# Nanobody design against an Imm30 family immunity protein

The target is an Imm30 family immunity protein from Methylorubrum podarium, possibly a single domain of it.

Target sequence: MSGADRSAWDALRHEVERGGARPHVIDTLIGRLPDRRDAGATAALLSLLSDRAPYDEGMFSILHAAEAADDATYVAGLLESVETLTTAAPRWASIVLMRVLNHEGSRDALVRQVRAAPVAVKEAVRSLAERIDAASPEFRNRTAPVILAAG

Starting nanobody: EVQLVESGGGLVEAGGSLRLSCVASGLTSTIKAMAWFRQVPGQEREFVSHISKSGSSTYYADSVKGRFTISRDNAKNAMYLQMNELKPDDTAVYYCAAALDDDGISYFVEFFSFWGQGTQVTVSS

Backbone model:
């Protein structure tokens, strides 16, 4: 990673953590990031999500940037970050999972990849999916395959 | 930023009707969906009804289906809940909520970014 790349990521992290997490600033800083759509970049973006951020608009900007990757890559990045995300930002973890479950492609990618995931990752995914299932039984057709795969 | 203000609550006899209103102000163009939730003290907020920004997609909790009707007036940035055949079990504080995204579960409270302060509905026997 180049020094310019590291600086762009550091600026975004600083705005989210210390700079007020202002939506227009976040949008500008996202535009300065390198055009990378790999699992690591996806995980780095998801790791910025915060339940303490004062503006959901800025958090959705970060989430949409992460979702720009294809389904398989996005899900791989989610699985890299899910343990931390569920602990540090449980509300945004729930939103992220709900959005994955709403689309057949990303849901199917999650089912496939979670089967091979480490136990701690499976447990984090299952816990989130079970919470969604308990709160919204109408969503069971989407949560059940994921819960089974996380076994 | 978006602000939501509910009105229209009150005391009504069982079998009666009320119409709730919710007026949105601020950056209302960012809203993708609106919903009604209700809450009895000591319980979690319960989903009541949802409507998309266009008004073309509506959804109702089973407990209110056939009795309640959600609608919008986009010119006024307003959403309404017509509540007919009210029962004592409908007694609650009713909240208006708005989401910045319509690609989620419309009855899951975490999905909604903005909330009103609530309006009390009391249904007597």
């Amino acid at each position: 990673m180049s020094g310019a790349d590291r600086s762009a990521w550091d600026a975004l992290r600083h705005e989210v953590e210390r700079g007020g997490a202002r939506p227009h600033v976040i949008d500008t800083l996202i535009g300065r990031l390198p055009d990378r759509r790999d699992a690591g970049a996806t995980a780095a973006l998801l790791s910025l999500l915060s339940d303490r951020a004062p503006y959901d608009e800025g958090m959705f900007s970060i989430l949409h940037a992460a979702e720009a990757a294809d389904d398989a890559t996005y899900v791989a990045g989610l699985l890299e970050s899910v343990e931390t995300l569920t602990t540090a930002a449980p509300r945004w973890a729930s939103i992220v999972l709900m959005r994955v479950l709403n689309h057949e492609g990303s849901r199917d990618a999650l089912v496939r990849q979670v089967r091979a995931a480490p136990v701690a990752v499976k447990e984090a995914v299952r816990s989130l999916a079970e919470r969604i299932d308990a709160a919204s039984p109408e969503f069971r057709n989407r949560t059940a395959p994921v819960i089974l795969a996380a076994g | 930023e978006v602000q939501l203000v509910e009105s229209g609550g009150g005391l009504v006899e069982a079998g009666g009707s009320l119409r709730l209103s919710c007026v949105a102000s601020g950056l209302t163009s960012t809203i993708k969906a609106m919903a009604w939730f209700r809450q009895v003290p000591g319980q979690e907020r319960e989903f009541v009804s949802h409507i998309s920004k266009s008004g073309s997609s509506t959804y109702y909790a089973d407990s209110v289906k056939g009795r309640f009707t959600i609608s919008r007036d986009n010119a006024k940035n307003a959403m309404y809940l017509q509540m007919n055949e009210l029962k004592p079990d409908d007694t609650a504080v009713y909240y208006c909520a708005a989401a910045l995204d319509d690609d989620g579960i419309s009855y899951f409270v975490e999905f909604f970014s903005f909330w009103g302060q609530g309006t009390q509905v009391t249904v007597s026997s």

The site is mostly helical. It includes acidic D56 and E57, basic R91 and R99, and nonpolar F60, M98 and I132, and the starting nanobody meets it through CDR3. Residues are numbered sequentially along each chain, without an antibody numbering scheme, and every substitution is in the binder.

All structures and effects come from computational prediction and scoring, and none has been confirmed by experiment.

## 1. S113I

Binder S113 lies against target D56 and hydrogen bonds to it. With isoleucine there, the predicted effect is negative, and the starting design remains the current lead. The variant has no reliable pose, possibly because a nonpolar group replaces the hydroxyl beside a carboxylate.

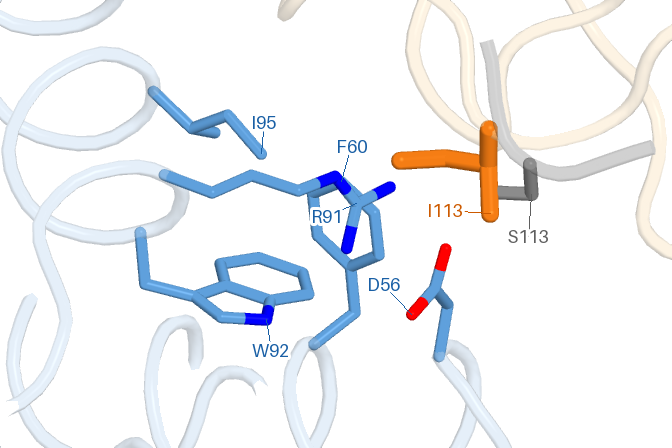
S113I near target D56, F60 and R91, with the old side chain gray, the new one orange and target residues blue. Dashes in these pictures mark polar contacts in a single prediction; the text follows the consensus of the predictions, so the two can differ.

## 2. I105M/S113T

Binder I105 rests on target M98, while S113 bonds to target D56. The pair scores about level with the current lead and is not kept. M105 shifts to target N102 and R142, and T113 preserves the hydrogen bond, suggesting that either small hydroxyl residue serves.

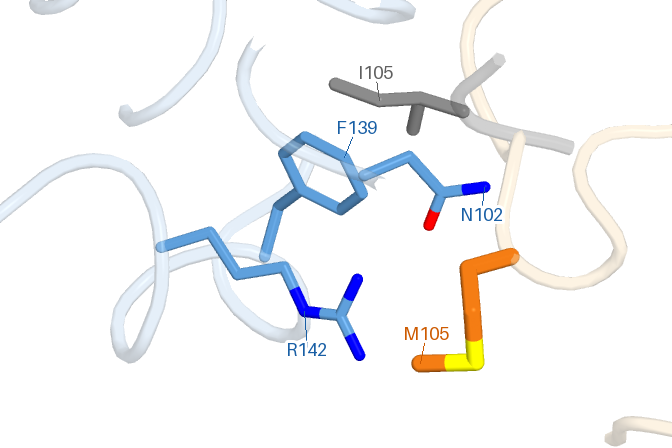
I105M near target N102, F139 and R142, with the old binder overlaid on the new pose.

## 3. L100I/Y107F

Binder L100 touches target D56, E57 and F60, and Y107 touches S136 and E138. This variant is superior by the score and becomes the current lead. I100 keeps the same partners, F107 moves onto target F139, and binder D103 stops packing against target H103. Aromatic pairing or a better fit at position 100 could be responsible.

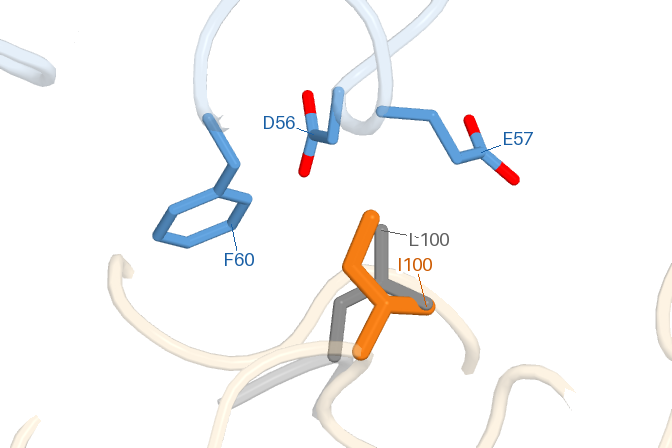
L100I beside target D56, E57 and F60.

## 4. F111V

In the current lead, binder F111 sits against target F60. Valine is predicted to strengthen binding and is carried forward. It only grazes target I95 and M98, but binder I105 gains target N102 and F139, and binder E110 gains I95. Removing the ring may let the loop settle closer.

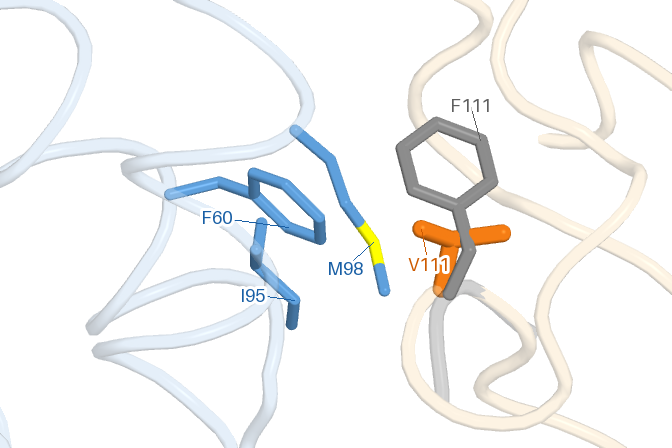
F111V near target F60, I95 and M98.

## 5. I100L/V111I

Binder I100 contacts target D56, E57 and F60, while V111 brushes I95 and M98. The predicted effect is strongly negative, so both are dropped. L100 retains its partners and I111 packs more fully, but binder F108 loses target F139. Small changes in shape may displace the loop, though neither substitution can be singled out here.

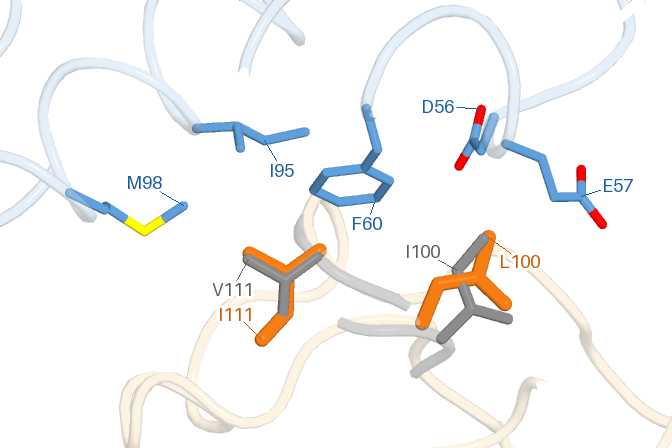
I100L/V111I with target D56, E57, F60, I95 and M98.

## 6. E110T

Binder E110 lies along target R91, S94 and I95, with a backbone hydrogen bond to R91. Threonine is far inferior by the score and is discarded. No dependable pose emerges; a short, neutral side chain may lack the reach or charge that suits the arginine's surroundings.

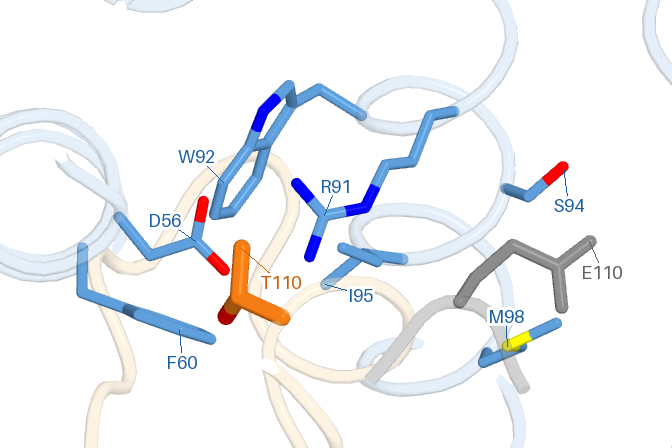
E110T overlaid on the earlier pose, near target R91, S94 and I95.

## 7. D101N/I105N

Binder D101 touches target F60, hydrogen bonds to H64 and forms a salt bridge with R99. Binder I105 covers target M98, N102 and F139. Together the asparagines are predicted to weaken binding greatly, and the current lead stands. N101 trades the salt bridge for a hydrogen bond and loses H64, while N105 merely skims F139 and R142. Lost charge pairing and lost nonpolar packing are both plausible causes.

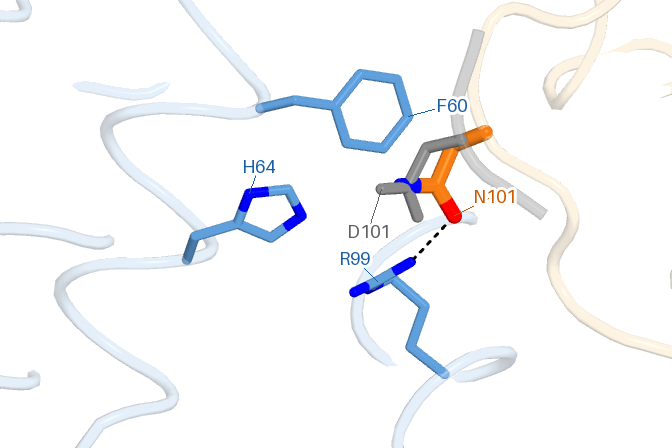
D101N beside target F60, H64 and R99.

## 8. I105T/F107L

Binder I105 and F107 both meet target F139, and I105 also reaches M98 and N102. The variant is markedly inferior by the score and is set aside. Its pose is uncertain. Smaller side chains may leave this patch poorly covered, but their separate effects are unknown.

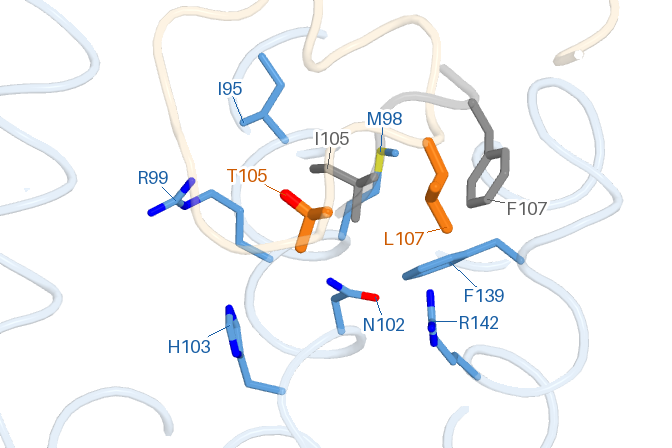
I105T/F107L near target M98, N102 and F139.

## 9. S113F

Binder S113 still hydrogen bonds to target D56. For phenylalanine the predicted effect is sharply negative, so serine stays. As with isoleucine, the model finds no trustworthy pose, consistent with a preference for a small hydrogen bond donor.

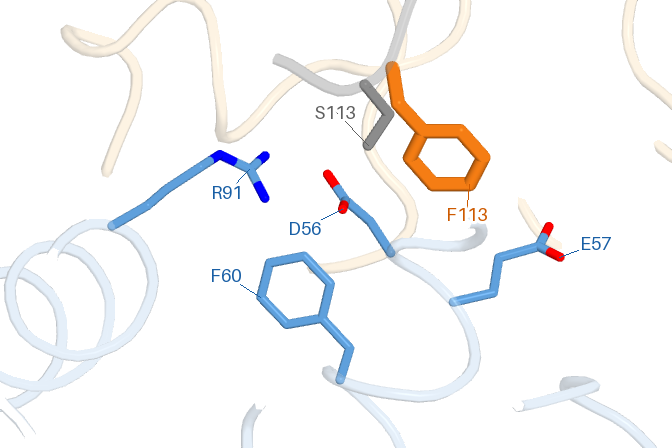
S113F near target D56, E57, F60 and R91.

## 10. S106Y

Binder S106 makes no steady contact with the target. Tyrosine proves superior by the score and joins the current lead. It has no steady contact either, although binder D62 no longer sits near the like-charged target E138. The gain is presumably indirect, and the contacts do not establish its cause.

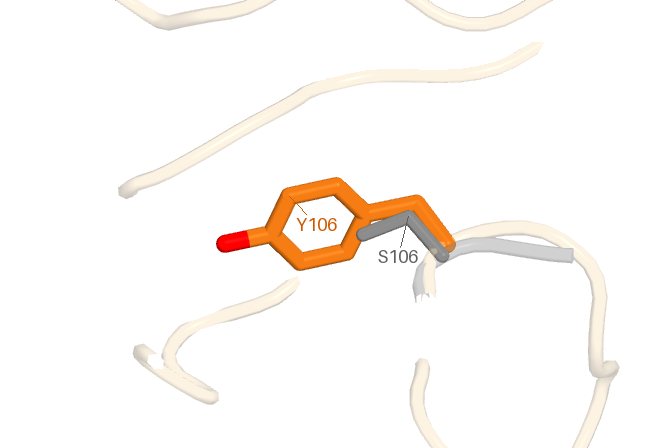
S106Y, with no target residue close enough to draw.

## 11. D103T

Binder D103 leans on target R99 and makes a backbone hydrogen bond with N102. Threonine leaves the score essentially unchanged and is not adopted. The backbone bond survives while the R99 contact goes, so a negative charge seems dispensable here.

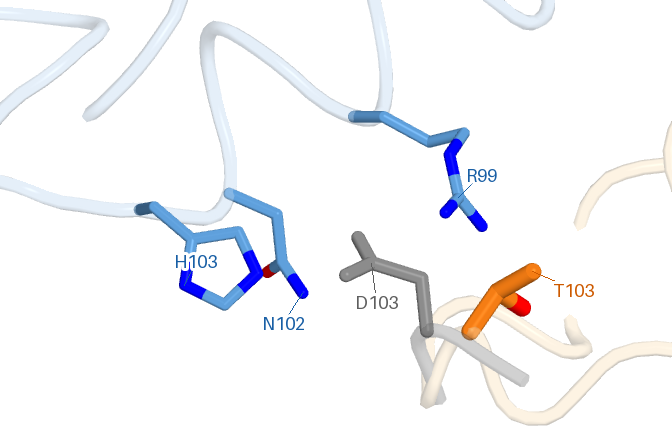
D103T near target R99, N102 and H103.

## 12. I105L

Binder I105 now packs against target M98, R99, N102 and F139. The predicted effect of leucine is neutral, and isoleucine stays. The partners are identical, suggesting that either isomer fills the space. Binder D62 returns to the vicinity of target E138 without evident cost.

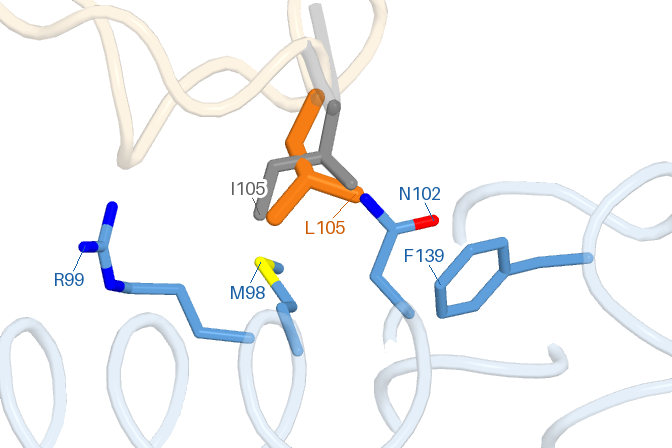
I105L among target M98, R99, N102 and F139.

## 13. I100P/F108I

Binder I100 rests on target D56, E57 and F60, while F108 nestles among M98, I132, A135, S136 and F139. The pair is predicted to weaken binding severely and is rejected. No convincing pose results. Proline may distort the loop, isoleucine may underfill the ring's place, or both.

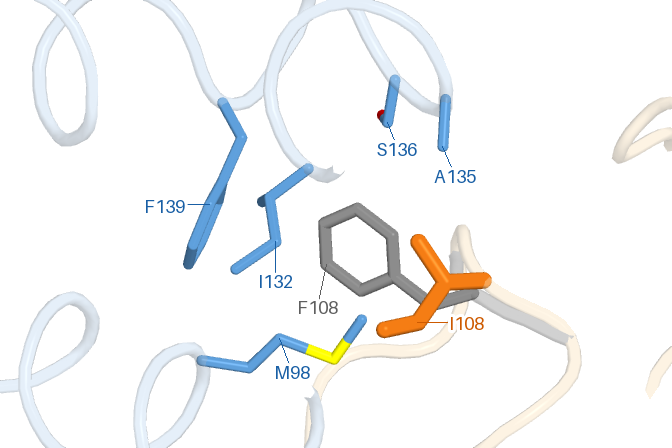
F108I overlaid on the earlier pose, near target M98, I132, A135, S136 and F139.

## 14. I100L

Binder I100, against target D56, E57 and F60, reverts to leucine with no other change. The result is much inferior by the score, so I100 is retained. L100 touches only E57, which suggests that isoleucine's branch near the backbone fits this loop better. That preference may also have contributed in variants 3 and 5.

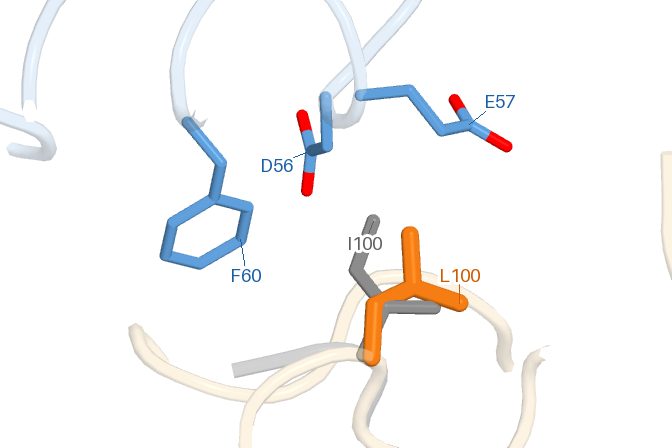
I100L beside target D56, E57 and F60.

## 15. D102G/I105L

Binder D102 lightly touches target R99, and I105 contacts M98, R99, N102 and F139. The predicted effect is positive, making this the current lead. Both positions keep their partners, while binder D101 adds a backbone hydrogen bond to target R99 and binder E110 loses S94. Since I105L alone is neutral, glycine probably drives the gain, perhaps by letting the backbone turn toward R99.

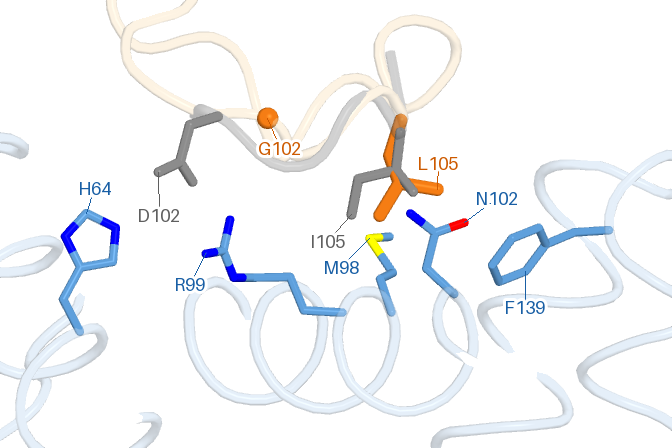
D102G/I105L near target H64, M98, R99, N102 and F139.

## 16. D103N

Binder D103 now packs against target R99 and H103 and hydrogen bonds to N102 and H103. Asparagine is predicted to weaken binding substantially and is not kept. The pose becomes unreliable. Charge loss alone is a poor explanation, because threonine is tolerated in variant 11; the amide may fit badly, or the loop may be more demanding with G102.

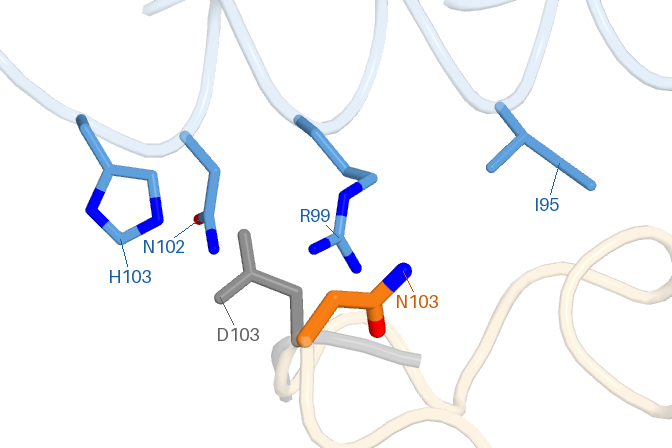
D103N overlaid on the earlier pose, near target R99, N102 and H103.

## 17. E110Y

Binder E110 touches target R91 and M98 and keeps its backbone bond to R91. Tyrosine is far inferior by the score, leaving the current lead unchanged. As with threonine, no credible pose appears, so glutamate's flexibility or charge probably matters.

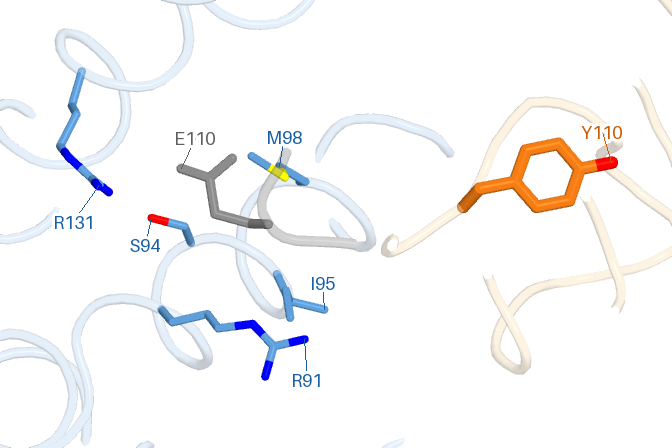
E110Y overlaid on the earlier pose, near target R91, S94, I95 and M98.

## Final design

The best design is variant 15, carrying L100I/D102G/I105L/S106Y/Y107F/F111V. It is far superior to the start by the score, and its interface is predicted with confidence. Beyond the positions varied, binder E1 touches target Y55, and the backbone of binder F112 hydrogen bonds to target R91.

Final sequence: EVQLVESGGGLVEAGGSLRLSCVASGLTSTIKAMAWFRQVPGQEREFVSHISKSGSSTYYADSVKGRFTISRDNAKNAMYLQMNELKPDDTAVYYCAAAIDGDGLYFFVEVFSFWGQGTQVTVSS

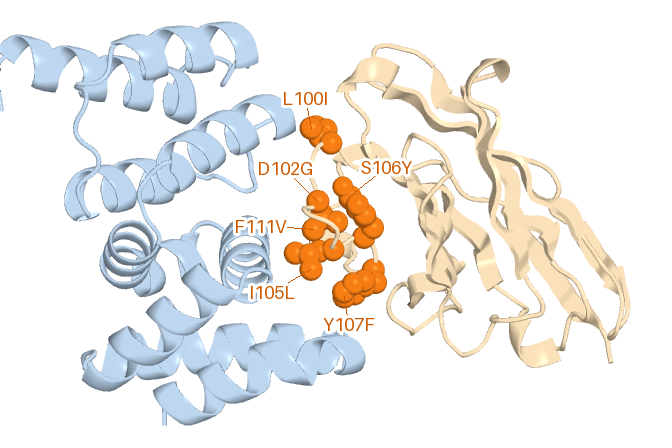
The final complex, with the target pale blue, the binder pale orange and side chains that differ from the start as orange spheres.

## What the target wants

The predictions favor a CDR3 with nonpolar side chains over the target's M98 and F139 patch: leucine or isoleucine at binder position 105, and phenylalanines at 107 and 108. Isoleucine is preferred at 100, against target F60.

Around that packing, they favor binder D101 paired with target R99 and H64, E110 beside target R91, and serine or threonine at 113 for target D56. Binder D103 serves target N102 and H103. Valine at 111, tyrosine at 106 and probably glycine at 102 seem to help indirectly.

The predictions disfavor nonpolar bulk at 113, leucine at 100, asparagine at 103, and threonine or tyrosine at 110. Proline at 100, neutralizing 101, polar residues at 105 and removing the rings at 107 or 108 also look risky, though each is tested only alongside another substitution.